# Nanobody substitutions against a Rhizobium DUF86 protein

The target was a DUF86 domain-containing protein from an unclassified Rhizobium, possibly one domain of it. The site was mostly helical, with a few loop residues, and mixed hydrophobic and charged side chains.

Target: MSEIDRLLDYLHRMQSAATQAIDFTRDLQPDAFERDTKTQMAVAMAFVLIGEAATRLSSRFPDFVADHPEIAWAKIRGMRDLIAHDYGELDMPVVWRTLKNELPVLIDLISQLHSRRMQGE

Starting nanobody: QVQLAESGGGLVQPGGSLRLSCSASGGISNFNTMGWYRQAPGKQRELVASIIILSPGKTNYADSVKGRFTISRDNVEKRVYLEMNNLKPEDTAVYYCNADTLLNDYWGQGTQVTVSS

Backbone model:
């Protein structure tokens, strides 16, 4: 597997997990999400998967991460760490606002990066 | 539009106390982490204290302020506080409220803290 193929795989994993979190919550309201323990766990796992791929990407491609500060790599890794270690204490309103307000932006940013790298950019 | 507003800065003698407050225009539940940074003239901005909103009860402090400063949040989720006790001349700086989300950082305008005889 080429280095570019591995980079694109990590980006795809981030985008796929973010898309799943949005899909799981498409028809929910905030108060329904706060009562829906199963969907909360599914969304939390999506954030873990996003952060794990970001961690691997940051470790293997540090120059790529440095060149693309429009993605807050350290914050994404940090959120994964909190979710993995402190799940029982998470503030679900904060999780909700993150998934609704920021995951669509992250998906769009990743799509732009993925397309440029596929084109040789 | 996210806005952070600091208050509570001022001039105090060594050994004195101040309480800084940071209000967030949409409440603090908009953020993953909030905290206080400070910058003295000619120095880099440095973390003083942070509190994790996403996982309540988690705080972090710079070594130079441990045991003297306490970060906390109010019960109505509108503000974050920095209680500063036993202030020293080296604590003199502009103090900035900071908050972040997954993709963005937000900063207040800053409030001056001066510790002088």
């Amino acid at each position: 597997m080429s280095e570019i193929d591995r980079l694109l795989d990590y980006l795809h994993r981030m985008q796929s997990a973010a898309t799943q979190a949005i899909d799981f919550t498409r028809d929910l309201q905030p108060d329904a999400f706060e009562r829906d323990t199963k969907t909360q766990m599914a969304v939390a796992m999506a954030f873990v998967l996003i952060g794990e791929a970001a961690t691997r990407l940051s470790s293997r491609f540090p120059d790529f991460v440095a060149d693309h500060p429009e993605i807050a790599w350290a914050k994404i890794r940090g959120m994964r760490d909190l979710i993995a270690h402190d799940y029982g204490e998470l503030d679900m309103p904060v999780v909700w606002r993150t998934l609704k307000n920021e995951l669509p932006v992250l998906i769009d940013l990743i799509s732009q990066l993925h397309s440029r790298r596929m084109q040789g950019e | 539009q996210v806005q952070l507003a600091e208050s509570g800065g001022g001039l105090v003698q060594p050994g004195g106390s101040l309480r800084l407050s940071c209000s967030a225009s949409g409440g603090i539940s908009n953020f993953n982490t909030m905290g206080w940074y400070r910058q003295a003239p000619g120095k880099q901005r440095e973390l003083v204290a942070s509190i994790i909103i996403l996982s309540p009860g988690k705080t972090n402090y710079a070594d130079s302020v441990k045991g003297r400063f306490t970060i906390s949040r109010d019960n109505v989720e509108k503000r974050v506080y920095l209680e500063m006790n036993n202030l020293k001349p080296e604590d003199t700086a502009v103090y900035y409220c900071n908050a972040d989300t997954l993709l963005n950082d937000y900063w207040g305008q800053g409030t001056q803290v001066t510790v002088s005889s």

All structures and binding outcomes here came from computer prediction, not measurement. Numbering runs sequentially along each chain, without an antibody scheme. Substitutions always refer to the nanobody, and each variant was compared with its parent sequence, the best design up to then.

## 1. Ile52→Leu, Pro56→Val, Asn104→His

With Ile52→Leu, Pro56→Val and Asn104→His, computed binding dropped sharply. No reliable complex emerged. In CDR2, Ile52 had rested against target Leu82, while Pro56, like Asn104 in CDR3, only grazed the surface. Losing proline's rigidity may have mattered, but the effects could not be separated.

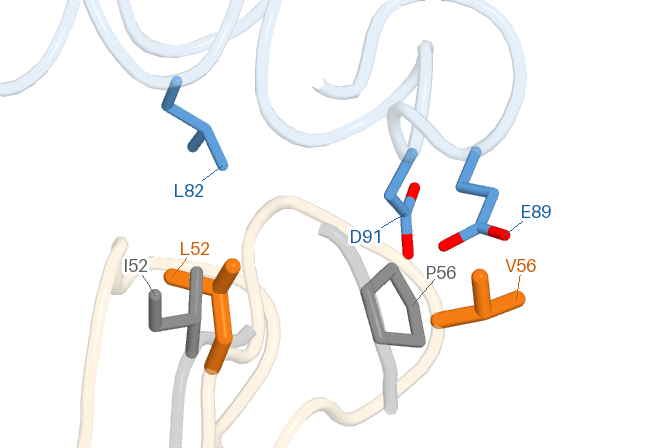
Pro56→Val and Ile52→Leu near target Leu82, Glu89 and Asp91, with old side chains gray, new ones orange and target residues blue. Dashes in these pictures mark polar contacts in a single prediction; the text goes by what most predictions agree on, which may be fewer bonds.

## 2. Leu102→Ser

Leu102→Ser sent computed binding far down. This CDR3 leucine had nestled among target Ile76, Met79, Thr98 and Glu102. Small, polar serine presumably left that largely hydrophobic pocket unfilled, and the nanobody could no longer be placed with confidence.

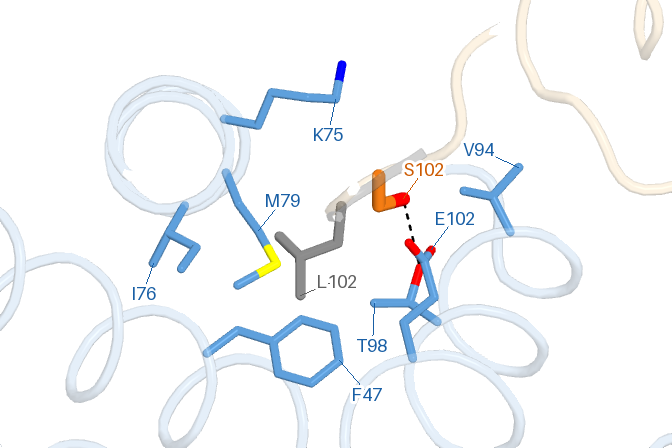
Leu102→Ser beside target Ile76, Met79, Thr98 and Glu102.

## 3. Leu54→Ile

Computed binding went down with Leu54→Ile in CDR2. Isoleucine kept the backbone hydrogen bond to target Asp91 and contact with Met79 and Val94, but traded Leu82 and Leu90 for Val95. Branching nearer the backbone apparently suited this hydrophobic patch less well.

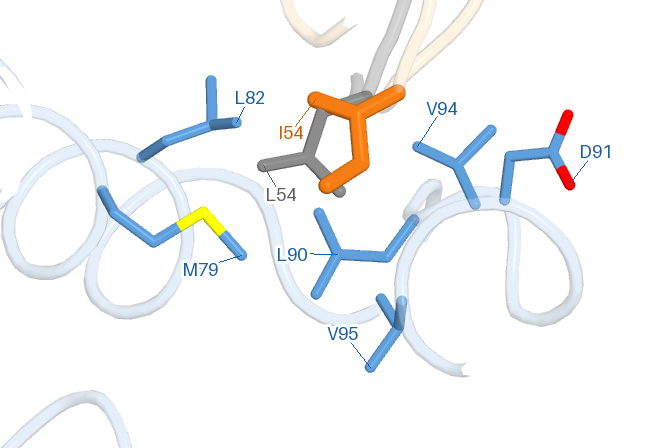
Leu54→Ile among target Met79, Leu82, Leu90, Val94 and Val95.

## 4. Ile53→Val, Leu54→Asp, Ser55→Thr

Ile53→Val, Leu54→Asp and Ser55→Thr together lowered computed binding. The nanobody repositioned, and its Asp54 formed a salt bridge with target Arg97 instead of covering the hydrophobic patch. Its Ile52 left target Leu82, and its Lys58 left target Asp86. New contacts elsewhere apparently could not compensate.

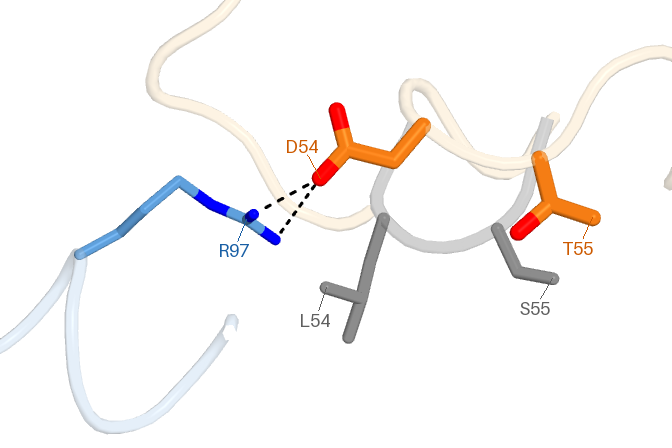
Leu54→Asp and Ser55→Thr with target Arg97, the parent overlaid on the new pose.

## 5. Ser55→His, Leu102→Ile, Leu103→Tyr

Under Ser55→His, Leu102→Ile and Leu103→Tyr, computed binding fell steeply. The complex became too uncertain to interpret. Both CDR3 leucines had made backbone hydrogen bonds to target Glu102, and the second also lay against target Val105 and Leu106. Reshaping both may have spoiled the fit, though His55 could have contributed.

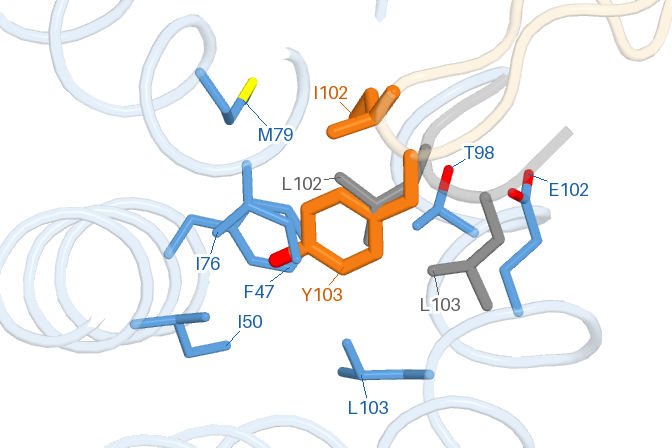
Leu103→Tyr and Leu102→Ile near target Phe47, Ile76, Met79 and Glu102.

## 6. Asn30→Asp, Thr101→Gly, Leu103→His

Combining Asn30→Asp, Thr101→Gly and Leu103→His took computed binding down a long way. No trustworthy pose remained. Asn30 in CDR1 had hydrogen-bonded to target Arg97, and Thr101 to target Glu102. Glycine removed a hydroxyl and histidine brought polarity to a hydrophobic contact, both plausible costs.

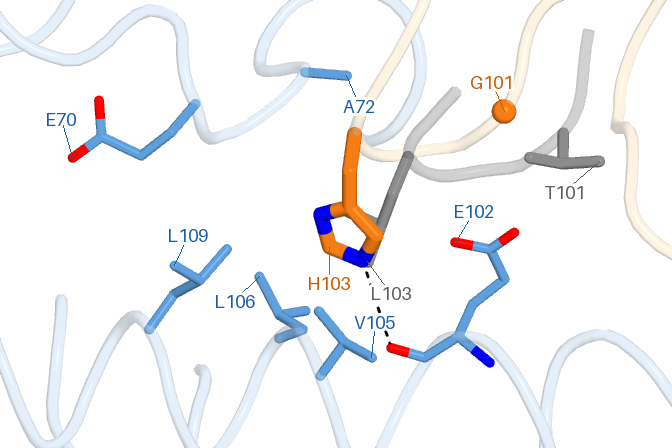
Leu103→His and Thr101→Gly near target Glu102, Val105 and Leu106.

## 7. Leu102→Val

Leu102→Val reduced computed binding. Valine retained the backbone hydrogen bond and reached target Ile76 and Met79, but no longer lay against Thr98 or Glu102. Nanobody Leu54 also lost target Met79. Despite new contacts elsewhere, valine seemed too short for the pocket.

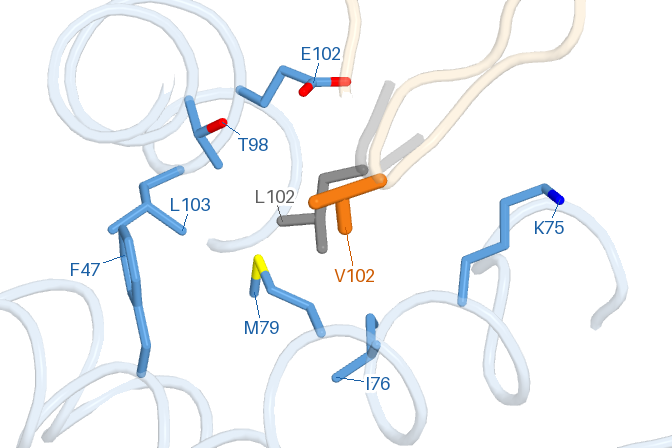
Leu102→Val beside target Ile76, Met79, Thr98 and Glu102.

## 8. Asp100→Glu

Asp100→Glu raised computed binding, and the variant became the parent sequence. Both acids sat against target Lys75 at the start of CDR3, so the contacts did not explain the gain. The longer glutamate may have brought its charge closer to the lysine.

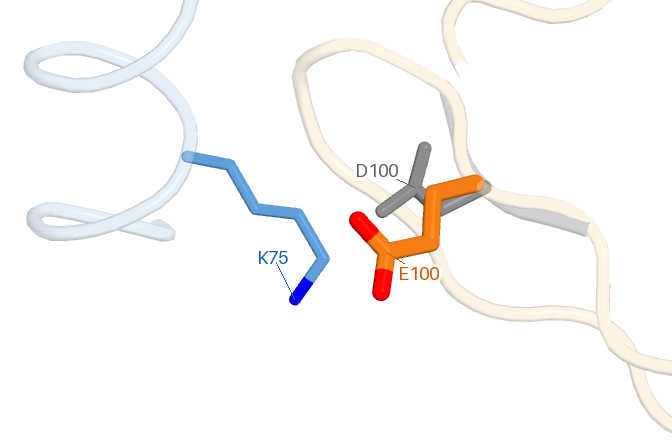
Asp100→Glu next to target Lys75.

## 9. Leu102→Phe

After Leu102→Phe, computed binding held level, so the parent sequence stayed. The ring preserved leucine's contacts and also reached target Phe47, Leu103 and Leu106. The pocket evidently had room, but extra contact alone brought no predicted benefit.

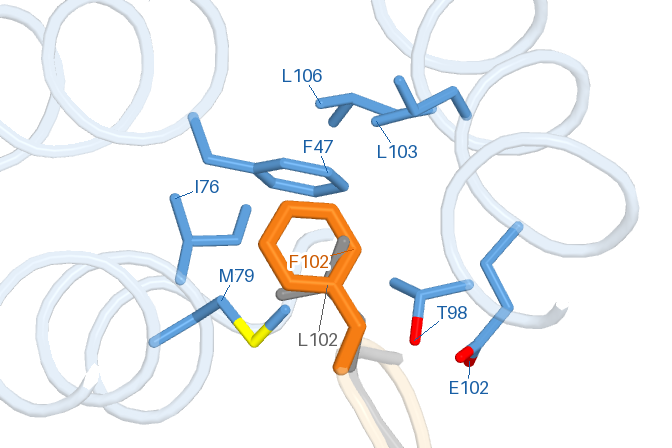
Leu102→Phe among target Phe47, Ile76, Met79, Leu103 and Leu106.

## 10. Leu54→Ile, Ser55→Thr, Pro56→Ile

Computed binding declined with Leu54→Ile, Ser55→Thr and Pro56→Ile. Ile54 again missed target Leu82. Thr55 settled against target Glu89 and Leu90, and position 56 exchanged target Asp91 for Glu89. Since Ile54 had been unfavorable alone, it was a likely contributor.

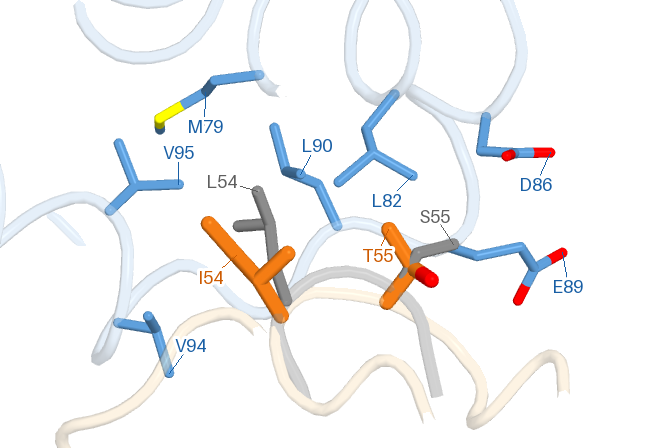
Leu54→Ile and Ser55→Thr near target Met79, Leu82, Glu89 and Leu90.

## 11. Ser29→Asp, Asn32→Ile, Leu102→Phe

With Ser29→Asp, Asn32→Ile and Leu102→Phe, computed binding went up, and all three entered the parent sequence. Position 32 swapped a hydrogen bond to target Thr98 for hydrophobic contact with Met79. Asp29 only brushed target Val94 and Arg97, though its charge complemented the arginine. Phe102 filled the pocket as before. Having been neutral alone, it probably needed at least one CDR1 change, if it helped at all.

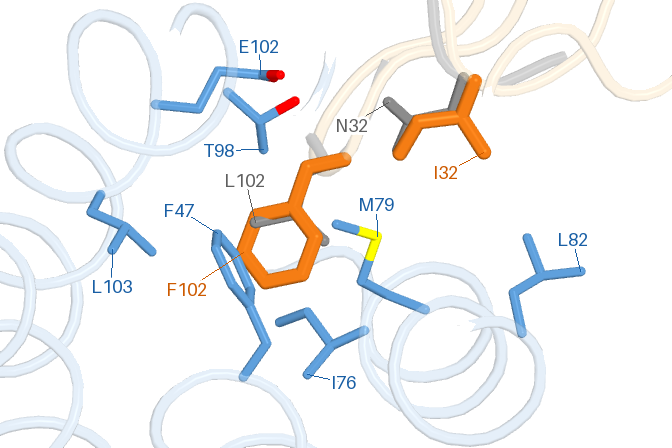
Leu102→Phe and Asn32→Ile near target Phe47, Ile76, Met79 and Thr98.

## 12. Thr101→Leu

Thr101→Leu left computed binding about the same and was not kept. Nanobody positions 101 and 104 lost their hydrogen bonds to target Glu102, and Phe102 lost target Leu106. A new salt bridge from nanobody Lys58 to target Glu89 may have offset this.

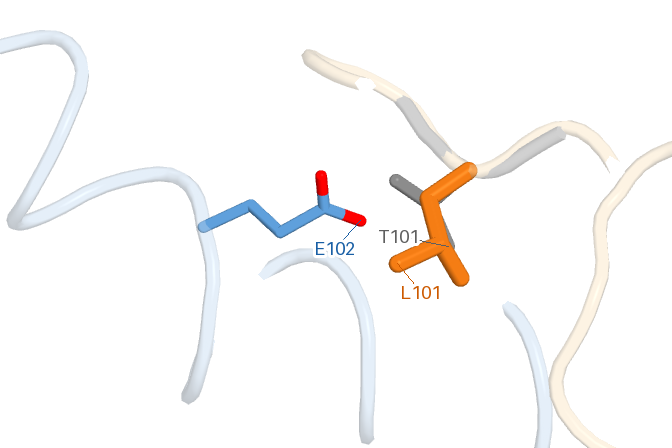
Thr101→Leu beside target Glu102.

## 13. Ser55→Leu

For Ser55→Leu, computed binding hardly moved, and serine stayed. In this parent, Ser55 hydrogen-bonded to target Asp86. Leucine instead spread across target Leu82, Asp86, Glu89 and Leu90, seemingly an even trade on a part polar, part hydrophobic surface.

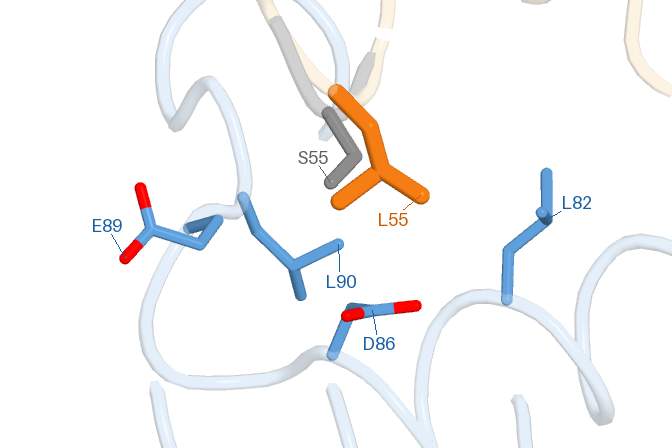
Ser55→Leu near target Leu82, Asp86, Glu89 and Leu90.

## 14. Asn30→Gln

Computed binding rose with Asn30→Gln, which was carried forward. The longer amide lay against target Arg97 rather than hydrogen-bonding to it, and the backbone of nanobody Gly26 supplied a hydrogen bond instead. Nanobody Thr101 also nestled against target Glu102. CDR1 may have fitted better around the arginine.

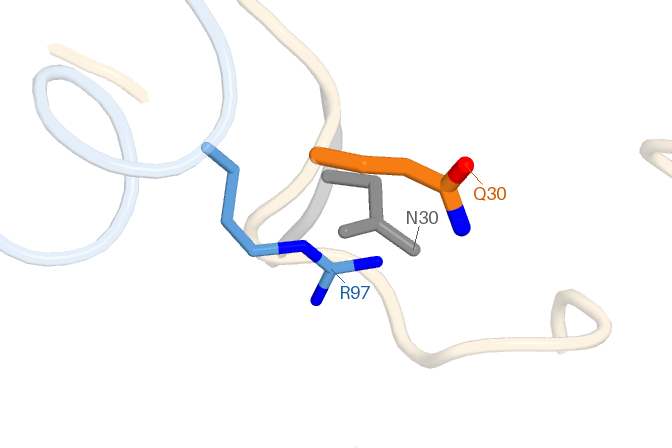
Asn30→Gln beside target Arg97.

## 15. Gln30→Ser, Leu54→Asp, Leu103→Lys

Gln30→Ser, Leu54→Asp and Leu103→Lys caused a large fall in computed binding. The prediction gave no dependable arrangement. Serine shortened the side chain facing target Arg97, and charges replaced both the CDR2 leucine and the one against target Ile76, Val105 and Leu106. Charged groups are costly to bury, which probably contributed.

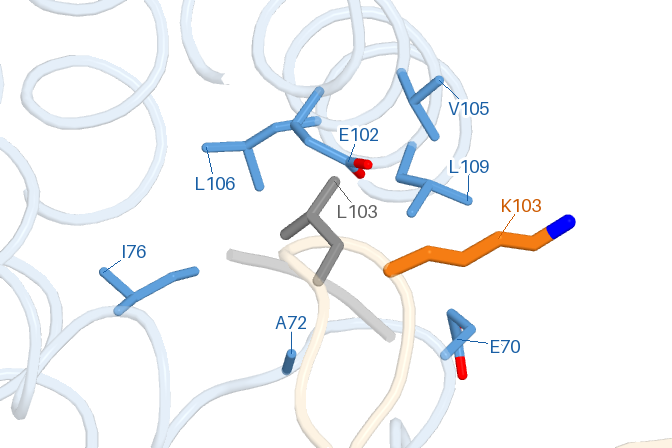
Leu103→Lys near target Ile76, Glu102, Val105 and Leu106.

## 16. Ile53→Val

Ile53→Val made no real difference to computed binding and was not retained. Either side chain only skimmed target Asp91 and Val94, so trimming this CDR2 position presumably removed little from the interface.

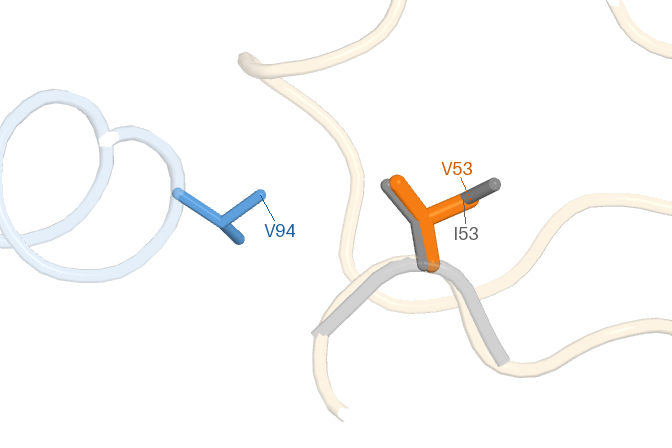
Ile53→Val near target Val94.

## 17. Thr101→Arg, Asn104→Gln, Asp105→Asn

On introducing Thr101→Arg, Asn104→Gln and Asp105→Asn, computed binding went down heavily. None of the new CDR3 residues touched the target consistently. Gone were the hydrogen bonds from Thr101 and Asn104 to target Glu102 and the salt bridge from Asp105 to target Lys75. A more positive loop may have been unwelcome beside that lysine, though no substitution was isolated.

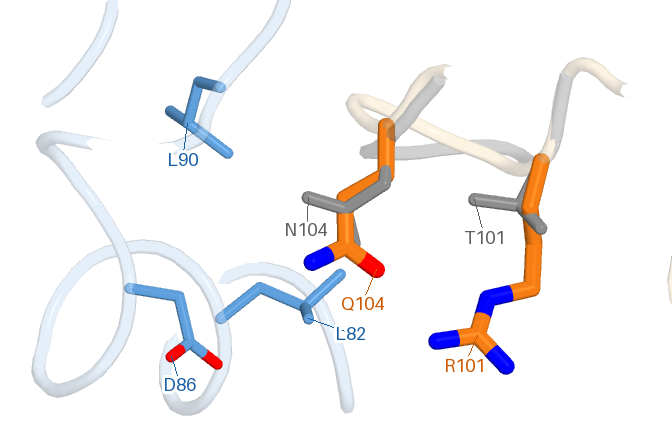
Thr101→Arg and Asn104→Gln with target Leu82, Asp86 and Leu90, the parent overlaid on the new pose.

## The resulting design

The best design was variant 14, carrying Ser29→Asp, Asn30→Gln, Asn32→Ile, Asp100→Glu and Leu102→Phe. Its computed binding was far above the starting nanobody's, with a confidently predicted interface.

Final sequence: QVQLAESGGGLVQPGGSLRLSCSASGGIDQFITMGWYRQAPGKQRELVASIIILSPGKTNYADSVKGRFTISRDNVEKRVYLEMNNLKPEDTAVYYCNAETFLNDYWGQGTQVTVSS

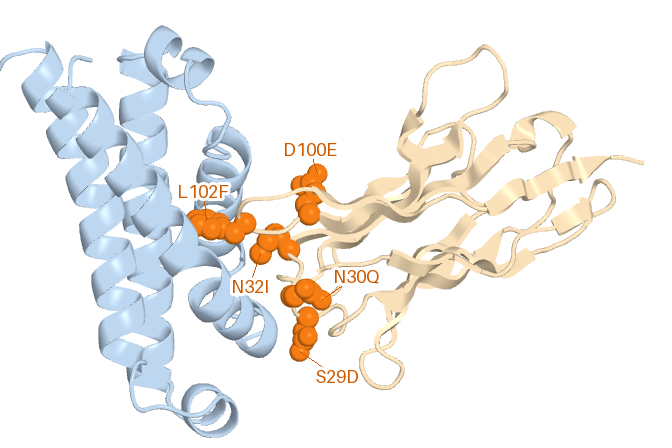
The final complex, with the target pale blue, the nanobody pale orange and side chains differing from the start as orange spheres.

## What this target wants

The predictions favored hydrophobic anchors in CDR2 and CDR3. Nanobody position 54 did best as leucine, covering target Met79, Leu82, Leu90 and Val94, with Ile52 and Ile32 alongside. Position 102 needed leucine or phenylalanine for the pocket at target Ile76 and Met79. Nanobody Leu103 covered target Val105 and Leu106, although it was never changed alone.

Around these anchors, the modelled interface paired complementary polar groups. Nanobody Glu100 and Asp105 faced target Lys75, while Asp29 and Gln30 met target Arg97. Nanobody Lys58 and framework Arg73 formed salt bridges with target Asp86 and Asp91, respectively, and CDR3 hydrogen-bonded to target Glu102. Positions 53, 55 and 101 each tolerated a single substitution.

The predictions argued against shrinking position 102 or placing isoleucine at 54. Less certainly, because those substitutions came in groups, they disfavored charged or polar residues at 54 and 103, and remodelling several polar CDR3 contacts at once.